The target is a bacterial DUF1488 domain-containing protein.

Target sequence: MYCEAIHCADTRTIRFAIYPDGLDGPRITAHISEAALRGLEDAPLHDDADLAEACEAHFDCIEAKALERYREAPSRPILLEAEDLSACALPH

Starting nanobody, numbered sequentially along the chain: QLQLVESGGGLVQAGGSLRLSCTASGSVQLAGWFRQGPGKEREFVAYIRWGTGSTYYADSVKGRFTISRDNAKNTLYLQMNSLKSEDTAVYYCAARAAVSSLGKVWGKGTRVTVSS

The two are predicted to dock like this:
């Protein structure tokens, strides 16, 4: 599980994809910071597998924010920071 | 690895109804249905955005087909009403995984035959 989700060690981000135009639409690459993911979890995230799992567990909210960013500025790189995800940190 | 299993295909008379199911083994971002009729290329039918539940349909099925999902069962449905002979096809479930996926995942397909 180490390959795609964590591979931006230089920027300390997790890369993911969104598909704003659907199943046959273009793949849009986005990033979320490790700090943002750690802010969503009550427990420590120790390794890349934990970070990828956290991204997957909160993906509906992460995706919604990334789609919002894409639609506001389609040509800009998407990087989600902790402040972007404050609403996603609600307990369930 | 994400896997998709379709069910619910069969033989039905024109004007009838049929419900297809597709169970996913993991989390999905988008899931939908495509179909391939005899001698035709595979074509889009409908998809649903898993997180929001937003739905999108091909013009040829709008008003007759309804796509839905059951989050607890991780299952996608296609309710097909007012079936026509033109709807005869193999129906394929397809999905984009939530994270760490670069391509569409496809099921093996389920055949729907609409007779006059």
């Amino acid at each position: 599980m180490y390959c795609e989700a964590i591979h931006c060690a230089d920027t300390r981000t997790i890369r993911f994809a969104i598909y704003p135009d659907g199943l046959d639409g273009p793949r849009i690459t986005a990033h979320i910071s490790e700090a943002a993911l750690r802010g969503l979890e009550d427990a420590p995230l120790h390794d890349d597998a934990d970070l990828a799992e956290a991204c997957e567990a909160h993906f509906d909210c992460i995706e919604a924010k990334a789609l919002e960013r894409y639609r506001e500025a389609p040509s800009r790189p998407i990087l989600l920071e902790a402040e972007d995800l404050s609403a996603c940190a609600l307990p369930h | 690895q994400l896997q998709l299993v379709e069910s619910g295909g069969g033989l039905v008379q024109a004007g009838g109804s049929l419900r297809l199911s597709c169970t996913a083994s993991g989390s999905v971002q988008l899931a939908g249905w495509f179909r391939q009729g005899p001698g035709k290329e595979r074509e889009f039918v409908a998809y649903i955005r898993w997180g929001t539940g937003s739905t999108y349909y091909a013009d040829s099925v709008k008003g007759r087909f309804t796509i839905s999902r059951d989050n607890a069962k991780n299952t996608l449905y296609l309710q097909m009403n007012s079936l026509k002979s033109e709807d005869t096809a193999v129906y394929y479930c397809a999905a984009r995984a939530a994270v760490s996926s670069l391509g569409k995942v496809w099921g093996k397909g389920t055949r729907v035959t609409v007779s006059s």

All structures and changes in binding described here come from computation, not from measurement.

The first variant changed the nanobody's Ser27 to Tyr, Gln29 to Phe and Ser100 to Arg. In CDR1, Ser27 lay against target Glu56, while Gln29 hydrogen-bonded to the backbone of target Ala17 and Tyr19 and touched Phe59 and Glu63. Ser100, in CDR3, grazed target Glu4. The variant was predicted to bind far worse than the start, which remained the current lead. No reliable binding geometry emerged. Phenylalanine cannot make glutamine's side-chain hydrogen bonds, although any of the three mutations could have contributed.

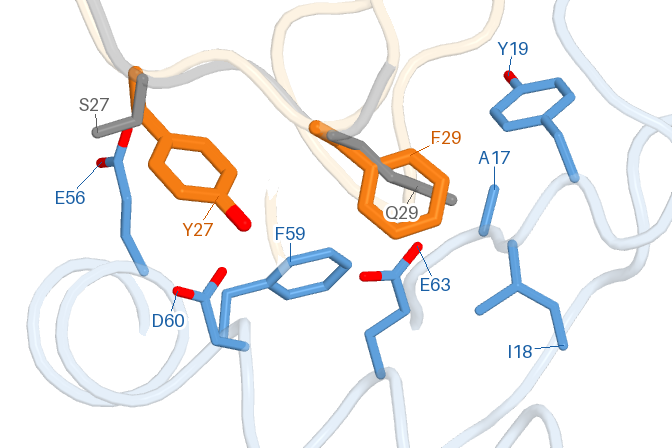
Gln29 to Phe and Ser27 to Tyr overlaid on the earlier pose near target Ala17, Tyr19 and Glu56, with old side chains gray, new ones orange and target residues blue. In every panel, a dashed line is a polar contact in that particular model; the text follows the consensus of the predictions, so the two can differ.

Tyr47 to Phe altered a residue at the edge of CDR2 that rested on the target loop at Gly22 and Leu23. This was computed to be unfavorable, and the nanobody's placement became uncertain. Only a hydroxyl was removed, and since it had no identified hydrogen bond to the target, the contacts do not explain the loss.

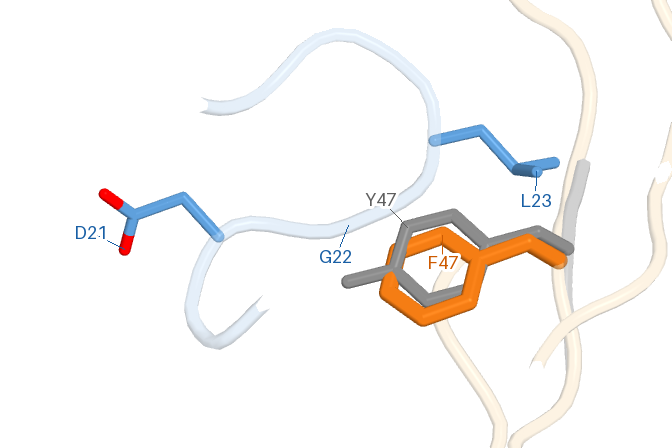
Tyr47 to Phe beside target Asp21, Gly22 and Leu23.

The next variant combined Ser27 to Gly, Gln29 to Thr and Leu102 to Val. Ser27 touched target Glu56 and Gln29 bonded to the target backbone, whereas Leu102 in CDR3 had no consistent partner. A large predicted loss followed, with no dependable pose. Threonine may be too short to replace glutamine, and glycine may loosen CDR1, but neither effect was isolated.

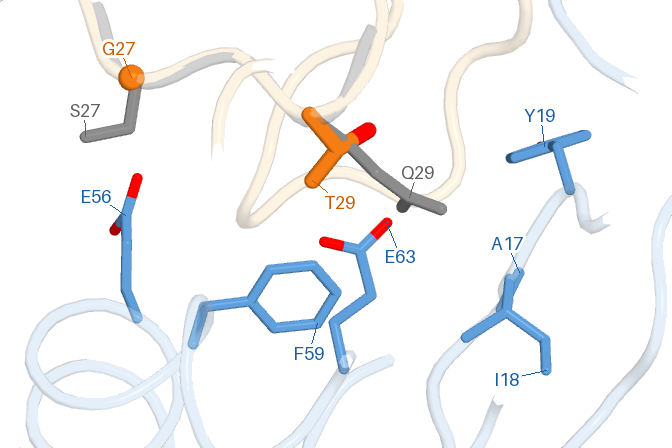
Gln29 to Thr and Ser27 to Gly overlaid on the earlier pose near target Ala17, Tyr19 and Glu56.

Gly51 to Ser added a small side chain in CDR2, where glycine only brushed target Asp60. The mutation was predicted to improve binding and entered the current lead. Ser51 packed against Asp60 and hydrogen-bonded to Glu63 on the target's helical surface, while the nanobody's Ser100 gained contacts with target Phe16 and Arg27. A hydroxyl donating to a nearby carboxylate plausibly accounts for the benefit.

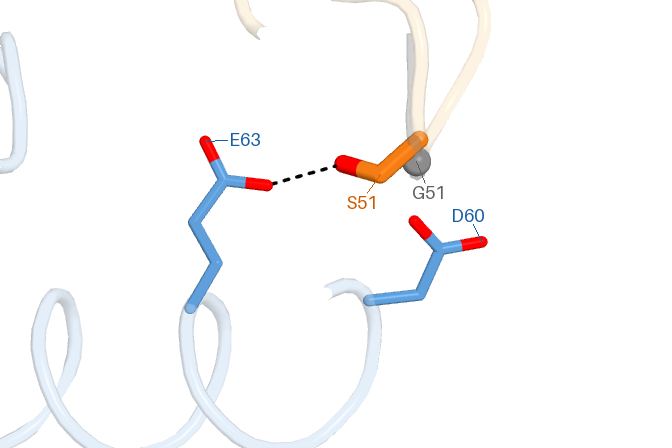
Gly51 to Ser beside target Asp60 and Glu63.

In CDR3, Ala98 to Arg replaced a methyl group lying against target Phe59. Predicted binding was essentially unchanged, and the mutation was not kept. Arg98 retained that contact and formed a salt bridge with target Asp60, but the nanobody's Ser100 lost its new contacts. The changes may have cancelled out.

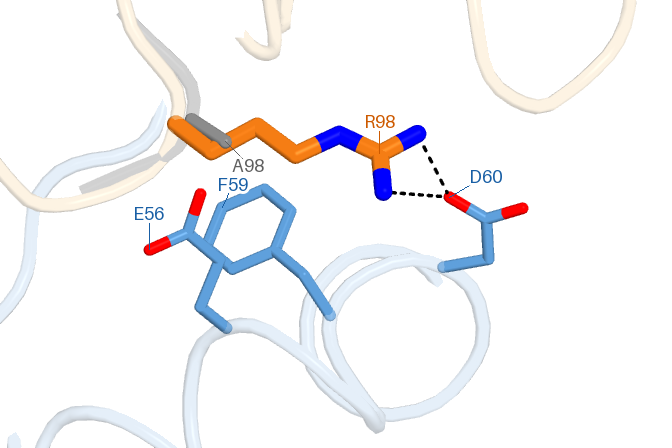
Ala98 to Arg beside target Glu56, Phe59 and Asp60.

Gln29 to Phe, Arg49 to Trp and Lys104 to Phe came together. Gln29 and CDR2's Arg49 both bonded to the backbone of target Tyr19; Arg49 also paired with target Glu63, and CDR3's Lys104 with target Asp24. The set was predicted to destabilize the complex severely. No convincing pose remained, perhaps because aromatic rings could not reproduce these hydrogen bonds and salt bridges.

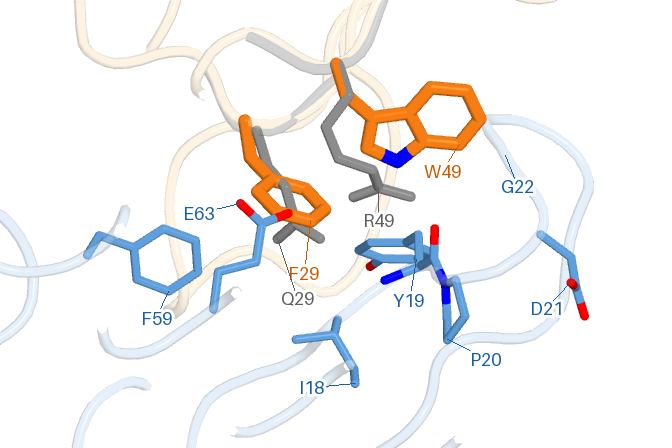
Arg49 to Trp and Gln29 to Phe overlaid on the earlier pose near target Tyr19, Phe59 and Glu63.

Leu30 to Tyr enlarged a CDR1 residue nestled against target Tyr19, Gly22 and Leu23. This variant was predicted to bind much worse than the current lead and could not be placed reliably. The space against the target loop probably suits leucine but not a longer, rigid ring.

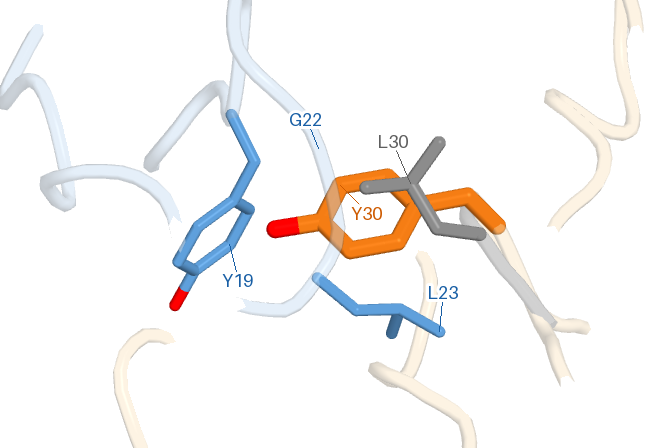
Leu30 to Tyr overlaid on the earlier pose near target Tyr19, Gly22 and Leu23.

Another variant carried Ala94 to Tyr, Ala98 to Tyr and Ser100 to Asp. Ala94, at the base of CDR3, skimmed target Leu23, and Ala98 touched target Phe59. Ser100 met target Phe16 and hydrogen-bonded to Arg27. The combination was computed to be highly unfavorable, leaving the binding geometry unresolved. Crowding by the tyrosines or the cost of burying aspartate could each be responsible.

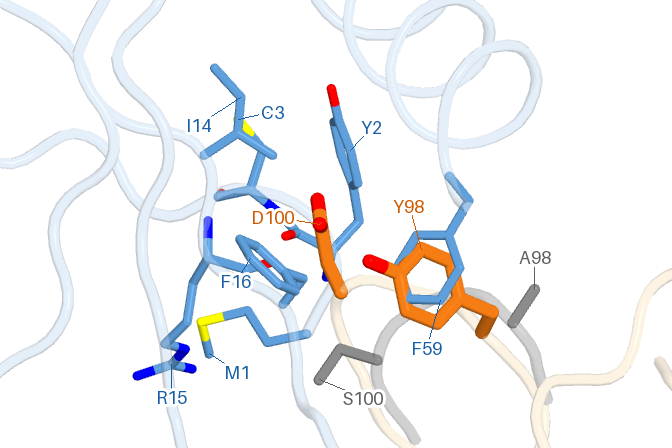
Ser100 to Asp and Ala98 to Tyr overlaid on the earlier pose near target Arg15, Phe16 and Phe59.

Gln29 to Arg was tested with Ala98 to Arg and Ser101 to Leu. Gln29 held the target backbone, Ala98 met target Phe59, and Ser101 in CDR3 made backbone hydrogen bonds to target Tyr19 and Arg27. Together the mutations were predicted to impair binding greatly, and no trustworthy pose was found. Because Arg98 alone had been neutral, suspicion falls on the other two or on their combination with it.

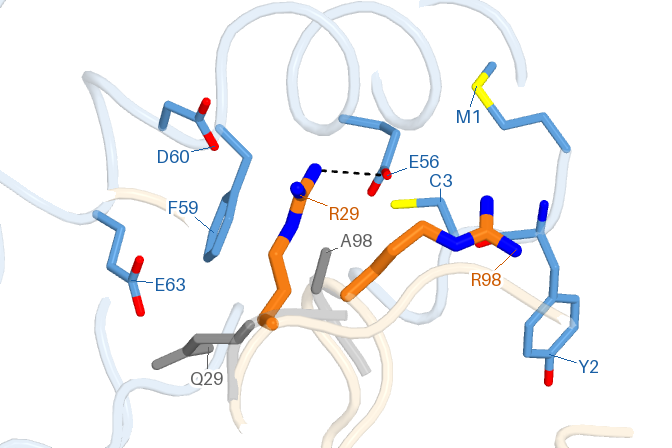
Gln29 to Arg and Ala98 to Arg with target Glu56, Phe59, Asp60 and Glu63.

Ala95 to Glu changed a residue at the start of CDR3 that made only glancing contact with target Leu23. The predicted loss was large, and the pose became uncertain. A longer, charged side chain may fit poorly beside that hydrophobic leucine, in a target loop that is already acidic.

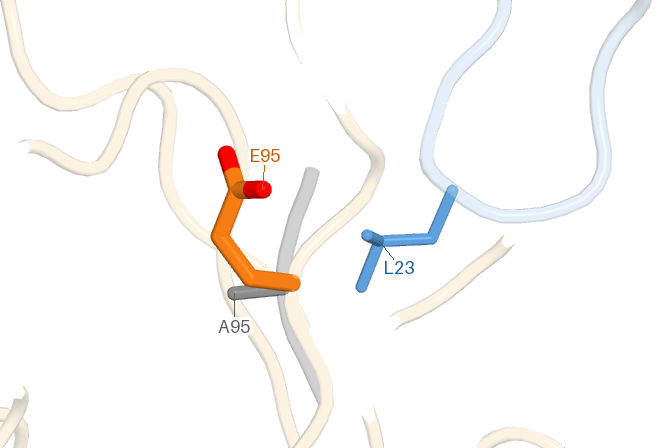
Ala95 to Glu overlaid on the earlier pose near target Leu23.

Gly32 to Lys introduced a side chain just after CDR1, where glycine scarcely reached target Leu23. It was predicted to destabilize the complex markedly, with no settled placement. Although target Asp24 offered an opposite charge nearby, there was probably no room for lysine.

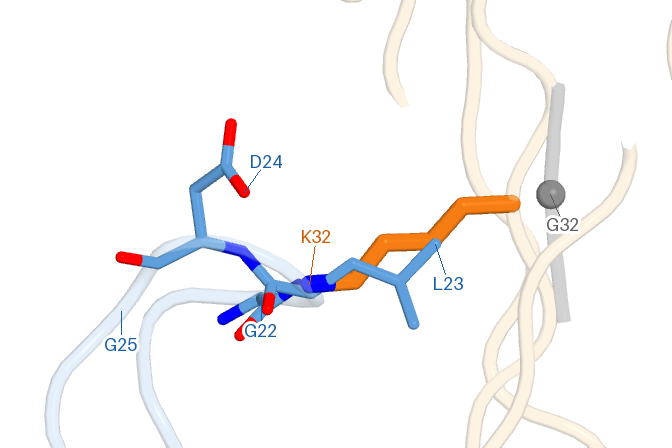
Gly32 to Lys overlaid on the earlier pose near target Gly22, Leu23 and Asp24.

Val99 to Leu lengthened a CDR3 side chain that leaned on target Glu56. Binding was predicted to stay about the same, so valine was retained. Leu99 spread across target Ala52, Cys55, Glu56 and Phe59, while the nanobody's Ser100 lost its packing with target Phe16. Wider contact at one position may have been paid for at the next.

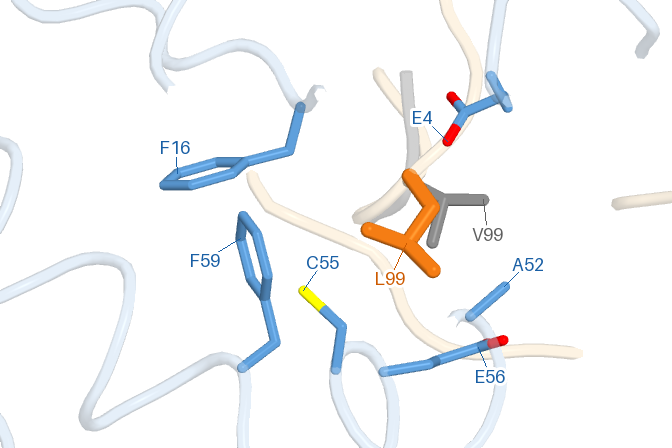
Val99 to Leu among target Ala52, Cys55, Glu56 and Phe59.

Ala31 to Met in CDR1 was combined with Arg96 to Val and Ala98 to Met in CDR3. Ala31 grazed target Leu23, and Ala98 touched target Phe59. Arg96 lay across target Tyr19 and Leu23, bonding to the latter's backbone. The variant was predicted to bind better and became the current lead, with all three mutations carried forward.

Met31 still only grazed target Leu23, Val96 kept contact with target Tyr19, and Met98 covered target Glu56 as well as Phe59. The nanobody's Phe44 now met target Asp24, its Lys104 exchanged the Asp24 salt bridge for a hydrogen bond to the target Leu23 backbone, and its Ser100 let go of target Phe16 and Arg27. Better nonpolar packing may have outweighed the lost polar contacts, but no single mutation can be credited.

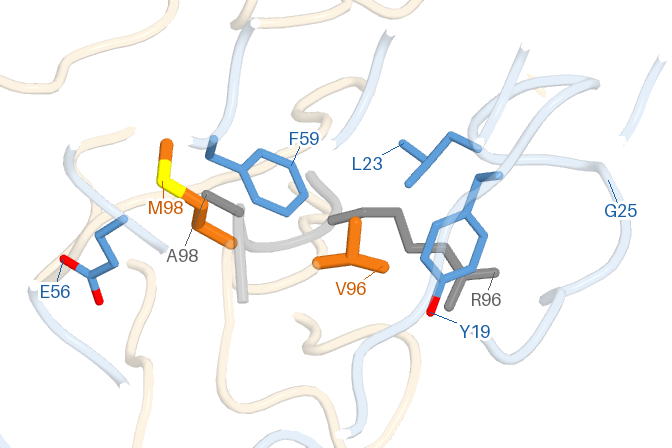
Arg96 to Val and Ala98 to Met with target Tyr19, Leu23, Glu56 and Phe59.

Gly32 to Gln placed a neutral side chain where glycine still lay at the fringe of target Leu23. This was computed to be strongly unfavorable and gave no reliable pose. With lysine and glutamine faring alike, size or a need for glycine's backbone freedom is a likelier cause than charge.

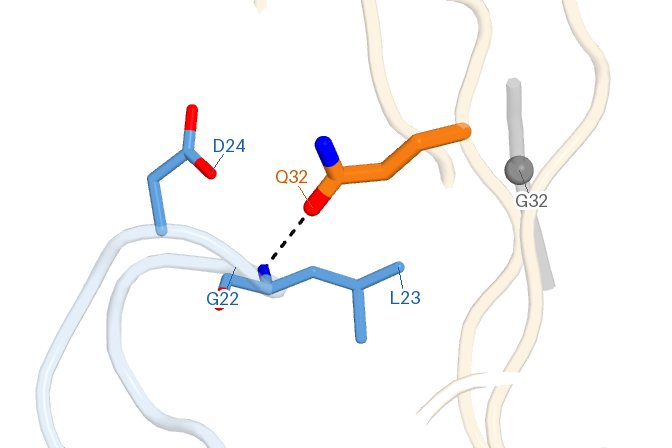
Gly32 to Gln beside target Gly22, Leu23 and Asp24.

Gln29 to Arg was then made alone, replacing the amide that bonded to the backbone of target Ala17 and Tyr19. The result was a large predicted loss. Arg29 kept the Ala17 bond and gained a salt bridge with target Glu63, and new contacts appeared at target Tyr2. However, the nanobody's residues 29 and 49 both lost their bonds to target Tyr19, and its Ser51 parted from target Asp60 and Glu63. Arginine apparently disrupted a polar network worth more than the added ion pair.

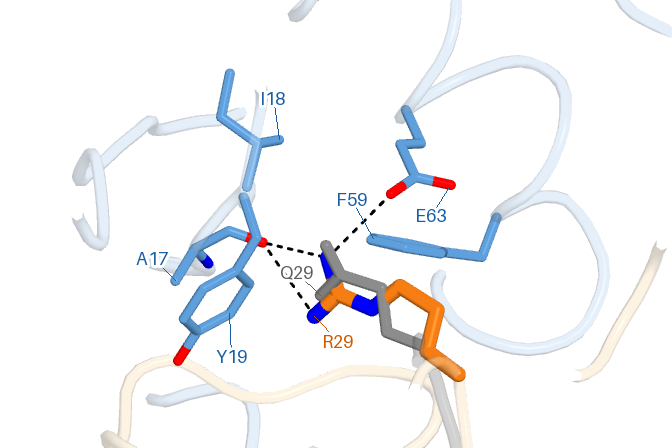
Gln29 to Arg among target Ala17, Tyr19, Phe59 and Glu63.

A CDR3 variant joined Ala95 to Arg, Val96 to Pro and Leu102 to Asn. Val96 rested on target Tyr19, while Ala95 and Leu102 lightly touched target Leu23 and Glu4, respectively. It was predicted to bind far worse, and its position on the target was unclear. Bulk at position 95 would fit the earlier glutamate result, though proline could also have distorted the loop.

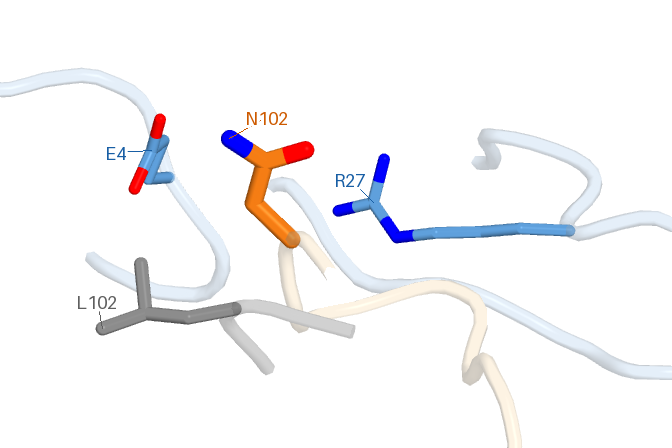
Leu102 to Asn overlaid on the earlier pose near target Glu4 and Arg27.

Arg49 to Ser shortened the CDR2 residue linking the target's Tyr19 backbone and Glu63 carboxylate. The mutation was predicted to impair binding severely. Ser49 made no lasting contact, and new CDR3 contacts with target Arg15 and Arg27 did not compensate. This position appears to need arginine's reach and positive charge.

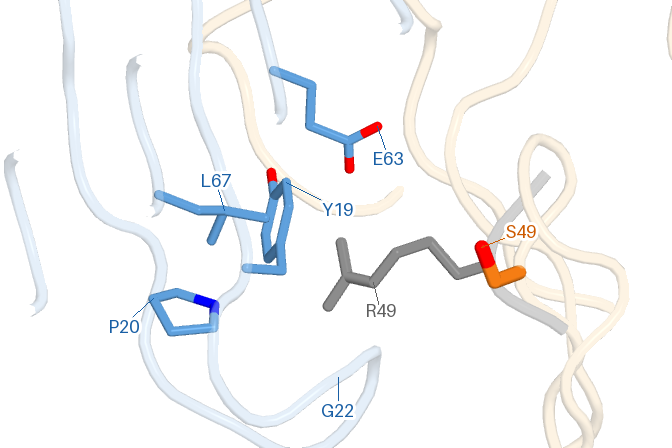
Arg49 to Ser near target Tyr19, Glu63 and Leu67.

Tyr47 to Pro replaced the aromatic ring lying over target Gly22 and Leu23. The change was computed to be very unfavorable. Pro47 hardly reached target Leu23, although the nanobody's Tyr56 gained a hydrogen bond to target Asp24. Lost packing and a strained strand are plausible causes, though the phenylalanine result suggests that a ring alone is insufficient.

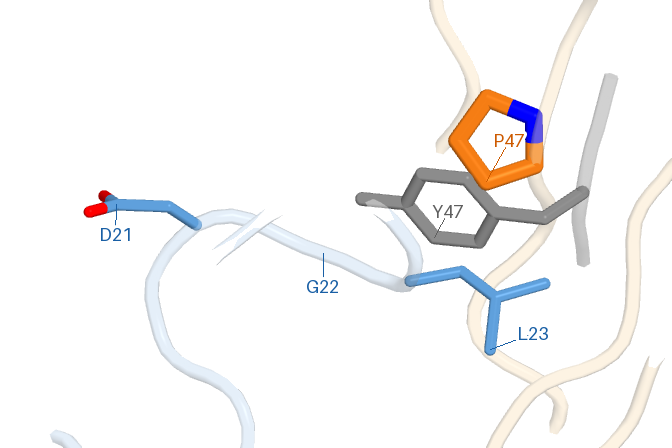
Tyr47 to Pro beside target Asp21, Gly22 and Leu23.

Ser101 to Val altered a CDR3 residue that by now only skimmed target Glu4, Ala17 and Arg27. It was predicted to stabilize the complex and joined the current lead. Val101 packed against the target strand at Arg15 and Phe16 and made a backbone hydrogen bond to target Arg27. Valine adds nonpolar surface and favors an extended backbone, both of which probably suit lying alongside a strand.

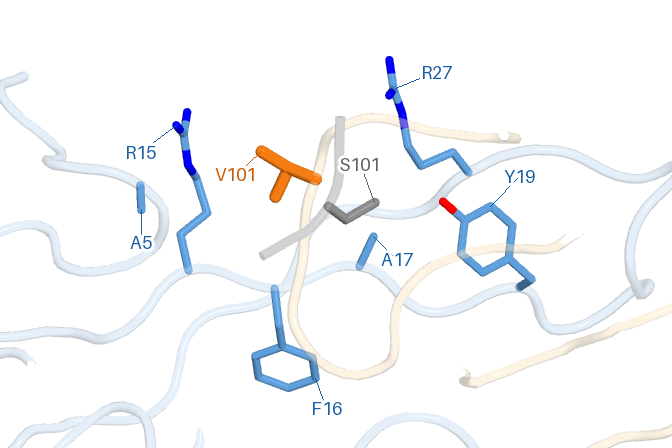
Ser101 to Val beside target Arg15, Phe16, Ala17 and Arg27.

That variant was the best overall and was predicted to bind far better than the start. It carried Ala31 to Met, Gly51 to Ser, Arg96 to Val, Ala98 to Met and Ser101 to Val, and its interface was modelled with confidence.

Final sequence: QLQLVESGGGLVQAGGSLRLSCTASGSVQLMGWFRQGPGKEREFVAYIRWSTGSTYYADSVKGRFTISRDNAKNTLYLQMNSLKSEDTAVYYCAAVAMVSVLGKVWGKGTRVTVSS

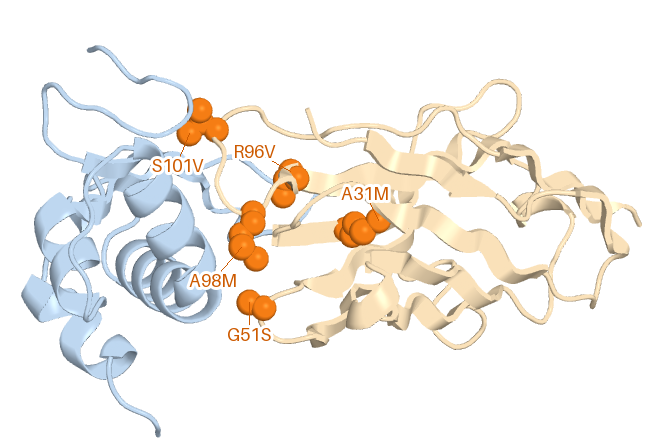
The final complex, with the target pale blue, the nanobody pale orange and side chains that differ from the start shown as orange spheres.

For this target, the predictions favor a precise polar center flanked by nonpolar packing. At the center, the binder's Gln29 bonds to the target Ala17 backbone, Arg49 links the target's Tyr19 backbone and Glu63, and Ser51 offers a small hydroxyl to the same glutamate. The target loop from Gly22 to Asp24 is covered by the binder's Leu30, Phe34, Phe44, Tyr47 and Lys104. In CDR3, the predictions favor aliphatic or flexible nonpolar side chains: Val96 on target Tyr19, Met98 and Val99 on target Glu56 and Phe59, and Val101 on the target strand, where the binder's Ser100 pairs backbone to backbone with target Ala17.

The predictions argue against replacing the binder's Gln29, Tyr47 or Arg49, putting tyrosine at position 30, or adding long side chains at Gly32 and Ala95, close to target Leu23. They also give no reason to add arginine simply because the target's helical surface is acidic, since new salt bridges from positions 29 and 98 came with lost contacts elsewhere and no predicted gain.